Engineer: The target is a surface-adhesin protein E-like domain-containing protein from Pseudomonadota: MHKIFYLSVFFFLFPSHVFSEWNVIAENEEAKIFVDPGSIRKVDKGVKSIWALKNFKKDNRKINSRQFKLEFDCENDEFRRMIRVSFSGHFSSGLPIKDYFKPEDWRSIDDDELFKALFQKTCKKIN

The starting minibinder, 64 residues long, is: QIPEKDIEKLRKLLEKLGAKEIKLENGPKGLLVFYVDKNDESKVYQLKNMEEFEKFYKSLEAEQ

A model of the two together, with the target as the first chain:
């Protein structure tokens, strides 16, 4: 009679940092903006970066999507674009056509309603 | 996401091949690769996963 049985349950720490798929953050008549919450990085004191995808709705364009690396200054309520890559296809498919790897100057988040929404996600402005 | 150690290997190989203005950045859809080659031609690629990275890397090694 086998009474000695113990089950070692290995809890695989699948990372709580493994996040859901991309979410639509903002939308207008031209495009939807998707974000990758798992791409958030602290890059300096009070400064975070995030990747976003702008996916254009109409197909008759030379550029049908763009990827952006954005930085947000969560202490001063500012943003800047660090990287922009334009693609011929939707959802960053097809050929990369143009890129800009030059950081822009800091701007107020109040200058752009779309980036203000991204700022709030990125800086976790909750309570 | 391409591991940073592999990105640095690619940077060194591109430098060895005479590439300039090298920018390598993991994006949400893959590694973004930008450089100007030895013939002053601008190159841009998106490597979606490790398989595409290895294929690209091996193709560059064959140019040495």

Which part of the target are we discussing?

Analyst: The site includes target strand residues D36, W51, Q67, K69, I83, V85 and F87, loop residues S20, E21, W22, S92, P96, I97 and K98, and helical S39. All structures and binding effects here are predictions, with no binder made or assayed. The starting design, our first baseline, has no reliable placement on the target.

Engineer: Round 1 is L32R/V44L/Q46W, in the binder's second and third strands. What happens?

Analyst: Without a placement, the old residues have no known partners. The variant is predicted to weaken binding. It also fails to dock convincingly, so contacts cannot explain the drop.

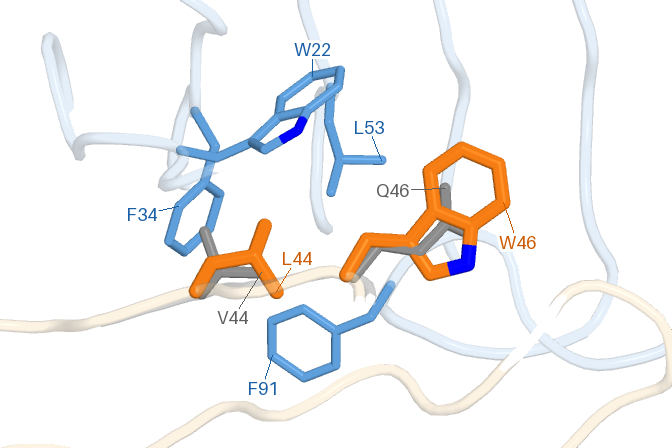
V44L and Q46W, with the old binder overlaid on the new pose, near target W22, F34, L53 and F91; old side chains are gray, new ones orange and target residues blue. The close-ups each come from a single predicted structure, whose polar contacts are dashed; the text follows the consensus of the predictions, so the two can differ.

Engineer: Round 2 changes the same strands with F34N/Y45F/Q46F.

Analyst: These positions have no assignable contacts either. Predicted affinity falls. Trading aromatic rings among the strand positions leaves the placement unresolved.

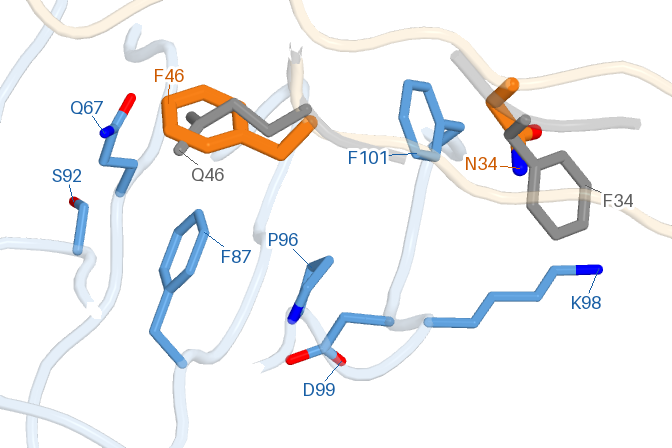
Q46F and F34N near target Q67, F87, P96 and F101.

Engineer: What about L17A/L32V/V33A in round 3?

Analyst: L17 is in the first helix and the others in the second strand, all without known partners. The variant scores below the baseline and remains undocked. Shrinking these hydrophobic residues might loosen the binder's own fold.

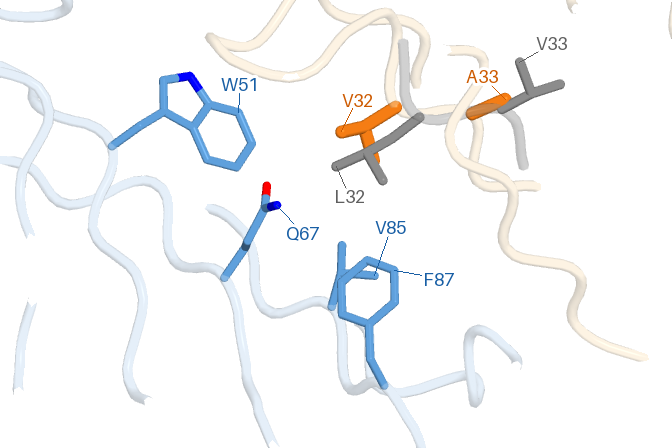
L32V and V33A near target W51, Q67, V85 and F87.

Engineer: Round 4 is N26P/L32N/F34Y.

Analyst: These lie in the first two strands, again with no established contacts. The set is predicted to diminish binding, and no dependable pose emerges. Proline lacks the backbone NH used in strand pairing, but its share of the loss is unknown.

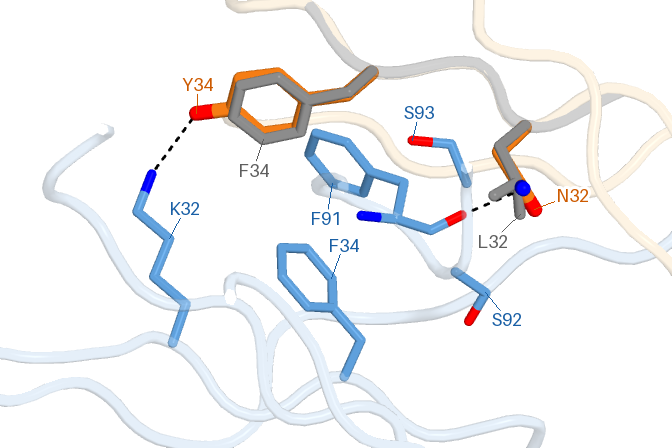
L32N and F34Y, with the old binder overlaid on the new pose, near target K32, F34, F91 and S92.

Engineer: And round 5, K23R/E25D/G27F?

Analyst: This covers the first strand and the following loop, whose partners are undefined. It is predicted to be damaging. The charges are preserved and the loop gains a ring, but there is still no trustworthy interface to interpret.

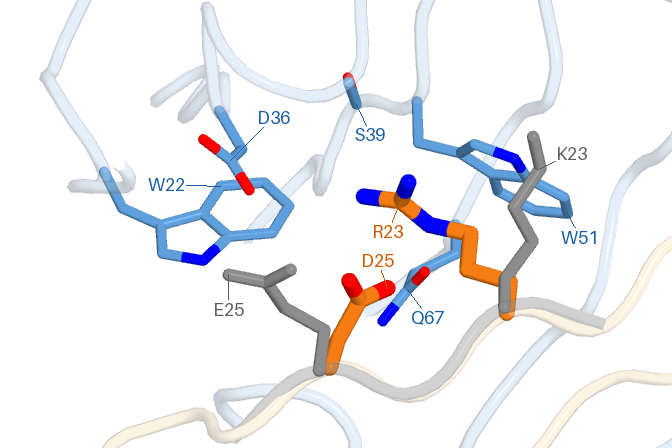
E25D and K23R, with the old binder overlaid on the new pose, near target W22, D36, W51 and Q67.

Engineer: Round 6 makes a single replacement in that loop, K29S.

Analyst: K29 has no identifiable partner. Serine is predicted to be tolerated, scoring about level with the baseline. The placement stays uncertain, and we keep the starting sequence.

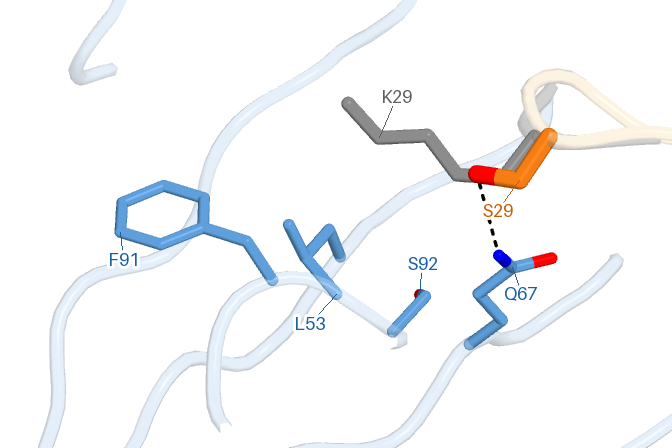
K29S near target L53, Q67, F91 and S92.

Engineer: Round 7 combines G27N/P28A in the loop with Q46H in the third strand.

Analyst: None of the old residues has a defined contact. The combination is predicted to strengthen binding and becomes the baseline, now with a credible pose. Binder N27 rests against target W22 and W51 and hydrogen-bonds to Q67. Binder A28 touches W22 and D36, with a backbone hydrogen bond to D36, while H46 meets target F87.

Asparagine can lie against rings while its amide bonds to a neighbor, and replacing proline frees a backbone NH. Both could help seat the loop, though the credit belongs to the whole set.

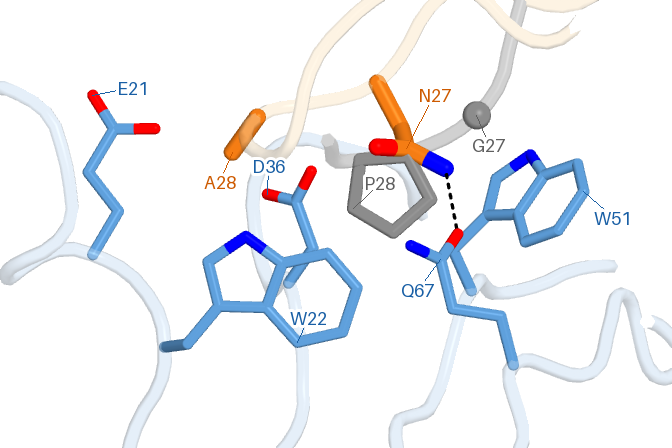
P28A and G27N near target E21, W22, D36, W51 and Q67.

Engineer: How does L32M fare in round 8?

Analyst: Binder L32, in the second strand, lies against target W51 and V85. Predicted affinity falls sharply, and the placement is lost. Methionine is also hydrophobic, so this patch probably needs leucine's particular branched shape.

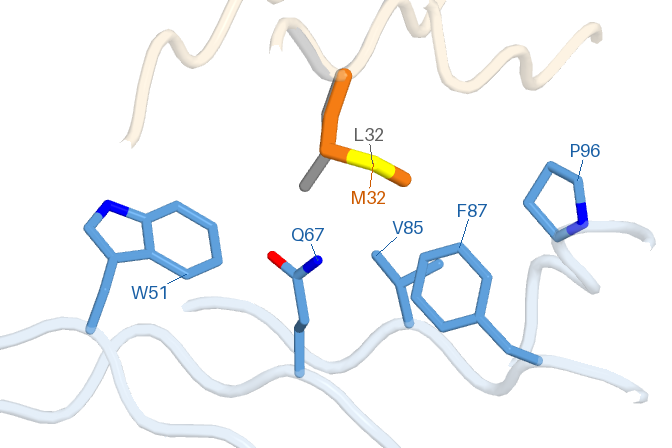
L32M, overlaid on the earlier pose, near target W51, V85 and F87.

Engineer: Round 9 is V44Y, in the third strand.

Analyst: Binder V44 sits against target P96. Tyrosine is predicted to be severely damaging, and leaves no reliable pose. Valine offers a compact nonpolar surface to the proline ring, and tyrosine may be too large for that space.

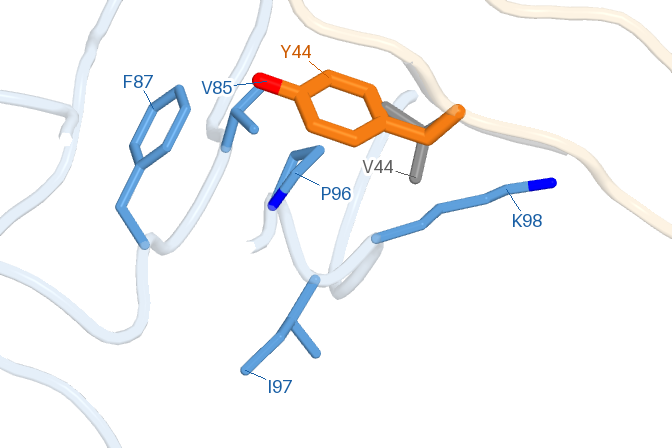
V44Y, overlaid on the earlier pose, near target V85, F87, P96 and K98.

Engineer: What does E25F/N27T/V44Y do in round 10?

Analyst: Binder E25 touches target W51 and I83 and forms a salt bridge with K69. N27 engages W22, W51 and Q67, and V44 meets P96. The variant scores far below the baseline and no longer docks clearly. Phenylalanine cannot make the salt bridge, but V44Y alone already gives a large loss, so this says little about the other replacements.

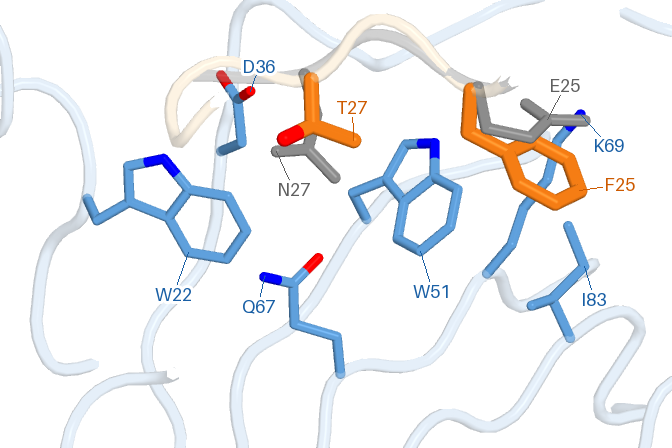
E25F and N27T, overlaid on the earlier pose, near target W22, W51, Q67, K69 and I83.

Engineer: Round 11 brings Q1M/L32V/S42W.

Analyst: Binder Q1 has no consistent partner, L32 covers target W51 and V85, and third-strand S42 touches and hydrogen-bonds to target K98. The set is predicted to weaken binding greatly, with no settled pose. Valine may fall short of leucine's reach, or tryptophan may crowd K98.

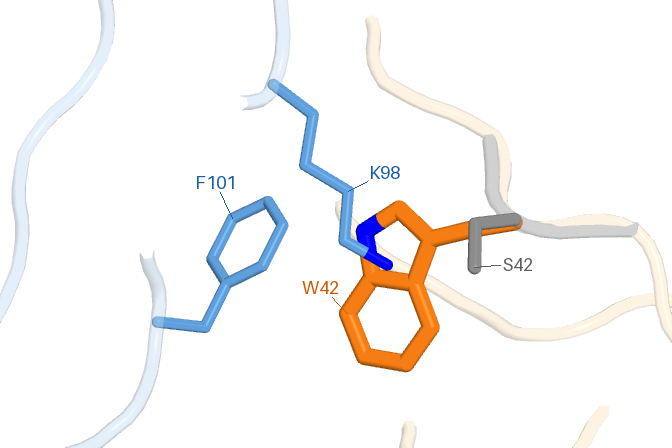
S42W, overlaid on the earlier pose, near target K98 and F101.

Engineer: And Q1F/F34Y/S42N in round 12?

Analyst: Binder F34 rests on target V85 and F101, S42 bonds to K98, and Q1 lacks a steady contact. Predicted affinity falls steeply and the docking becomes uncertain. Tyrosine's hydroxyl may suit those nonpolar neighbors poorly, although the other replacements could be responsible.

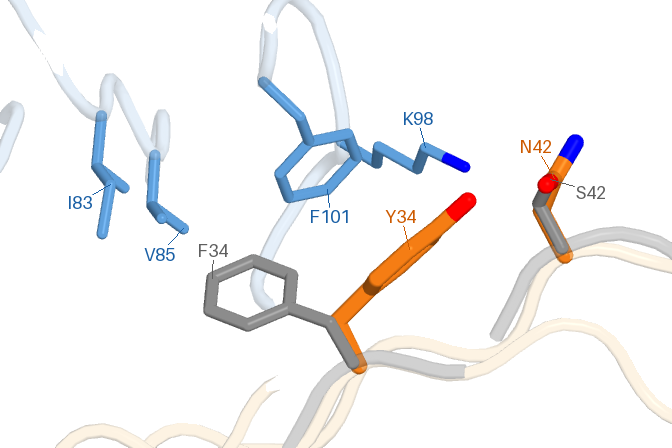
F34Y and S42N, overlaid on the earlier pose, near target I83, V85, K98 and F101.

Engineer: Round 13 is F34L alone.

Analyst: The binder's ring there touches target V85 and F101. Leucine is predicted to boost binding and joins the baseline. It keeps V85 and gives up F101, while binder K23 reaches target I83 and S42 gains a backbone hydrogen bond to K98. A smaller hydrophobic side chain may let the neighboring strands settle closer.

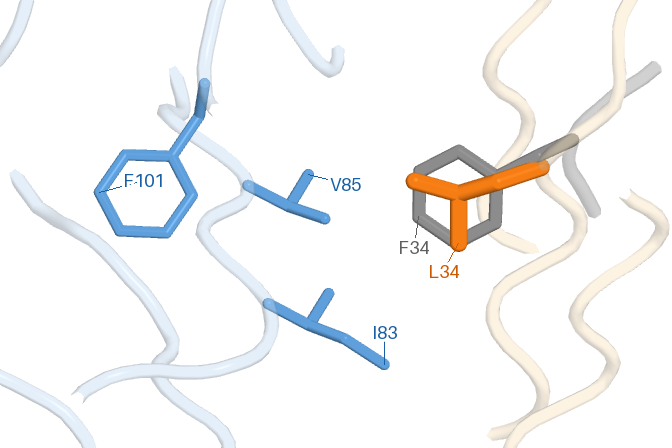
F34L near target I83, V85 and F101.

Engineer: Round 14 makes E25V/N27F/A28Y.

Analyst: Binder E25 holds the K69 salt bridge, N27 meets W22, W51 and Q67, and A28 touches W22 and bonds to D36 through its backbone. The variant is predicted to diminish binding drastically, and its placement is unresolved. It removes the charge and the amide while adding bulky rings, which plausibly costs both polar pairing and fit.

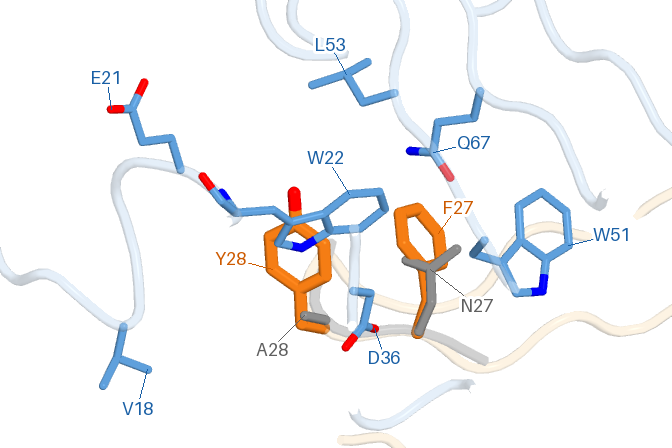
N27F and A28Y, overlaid on the earlier pose, near target W22, D36, W51 and Q67.

Engineer: What about N27S/H46Q/S59K in round 15?

Analyst: Binder N27 has the same partners, H46 lies against target F87 and P96, and S59, in the second helix, has no regular contact. This scores far below the baseline, without a convincing pose. Serine may be too short to reach Q67, and glutamine lacks histidine's flat ring, but the effects cannot be separated.

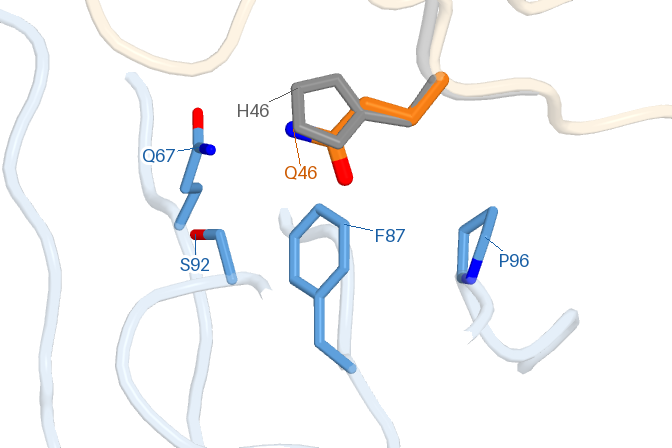
H46Q, overlaid on the earlier pose, near target Q67, F87, S92 and P96.

Engineer: Round 16 is N26Q/K29G/Y45Q.

Analyst: Binder N26 has no steady partner, K29 leans on target W22, and third-strand Y45 only grazes P96. Predicted affinity rises substantially, making this the baseline. Q26 still lacks a regular contact, G29 brushes W22 and Q67, and Q45 skims P96.

The gains appear nearby: binder A28 adds contact with target S20 and E21, and E25 now lies against K69, although S42 loses its backbone bond to K98. Glycine may allow a turn that seats the loop better. That is tentative, since the replacements come together and K29S changed little in the undocked design.

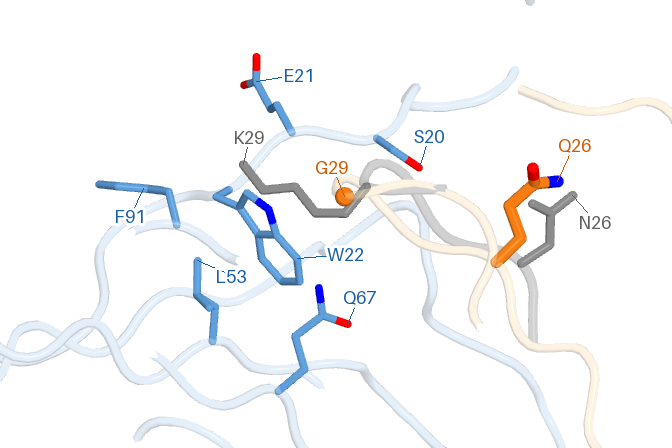
K29G and N26Q near target S20, E21, W22 and Q67.

Engineer: How does round 17, E25N/A28T/V44E, compare?

Analyst: Binder E25 contacts target W51, K69 and I83, A28 nestles among S20, E21, W22 and D36, and V44 meets P96. The set is predicted to be highly damaging, and the pose is no longer dependable. Likely costs are the lost salt bridge, a branched residue in alanine's tight space, and a charge against proline.

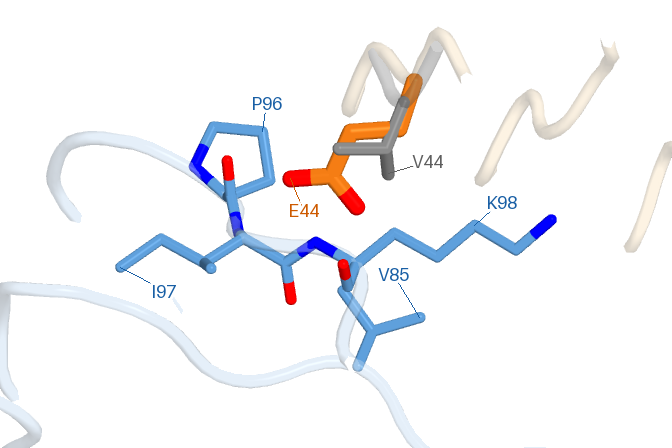
V44E, overlaid on the earlier pose, near target V85, P96, I97 and K98.

Engineer: Round 18 is N27K/S42W/V44D.

Analyst: Binder N27 engages target W22, W51 and Q67, S42 only brushes K98, and V44 rests on P96. Predicted affinity falls a long way, with no clear docking, so the baseline stands. Lysine may not reproduce the amide's fit, and aspartate is a poor substitute for a nonpolar contact. No single cause is isolated.

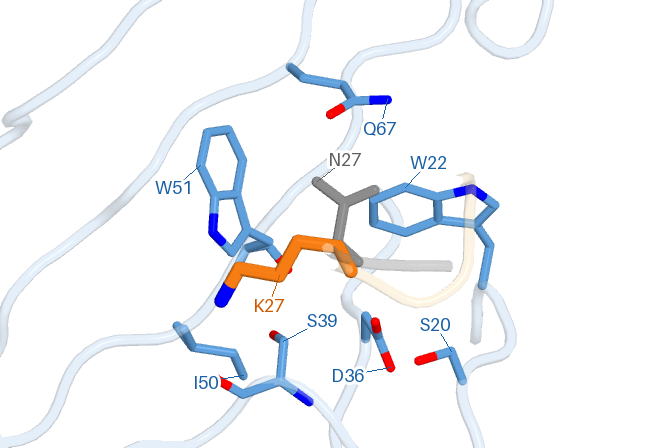
N27K, overlaid on the earlier pose, near target W22, D36, W51 and Q67.

Engineer: Which design is best overall?

Analyst: The round 16 design, carrying N26Q/G27N/P28A/K29G/F34L/Y45Q/Q46H. It is predicted to bind far better than the start, with a confidently modelled interface. Its sequence is: QIPEKDIEKLRKLLEKLGAKEIKLEQNAGGLLVLYVDKNDESKVQHLKNMEEFEKFYKSLEAEQ

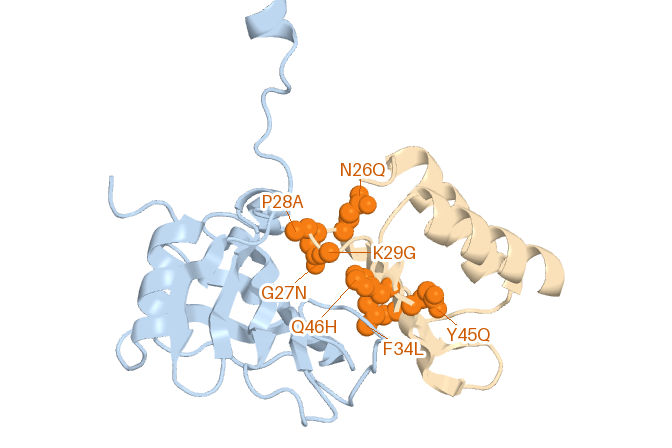
The whole final complex, with the target pale blue, the binder pale orange and side chains that differ from the start as orange spheres.

Engineer: So what does this target want from a binder?

Analyst: The predictions favor a snug loop beside well-fitted strand contacts. In the loop, binder N27 supplies a short amide against target W22 and W51, bonded to Q67, and small A28 brings its backbone to D36. Acidic E25 pairs with target K69. These preferences rest on combined replacements, as does the case for glycine at 29.

On the strands, they favor branched L32 against target W51 and V85, compact V44 against P96, and leucine over phenylalanine at 34. Binder H46 offers a ring to F87 and P96 and hydrogen-bonds to the backbone of S92. Binder K23 adds contact with I83, and Q1 bonds to S20.

The clearest things to avoid are methionine at binder position 32 and tyrosine at 44, each predicted to be very damaging alone. Combined replacements also argue against losing E25's charge, replacing N27, enlarging A28 or S42, and putting an acid at 44.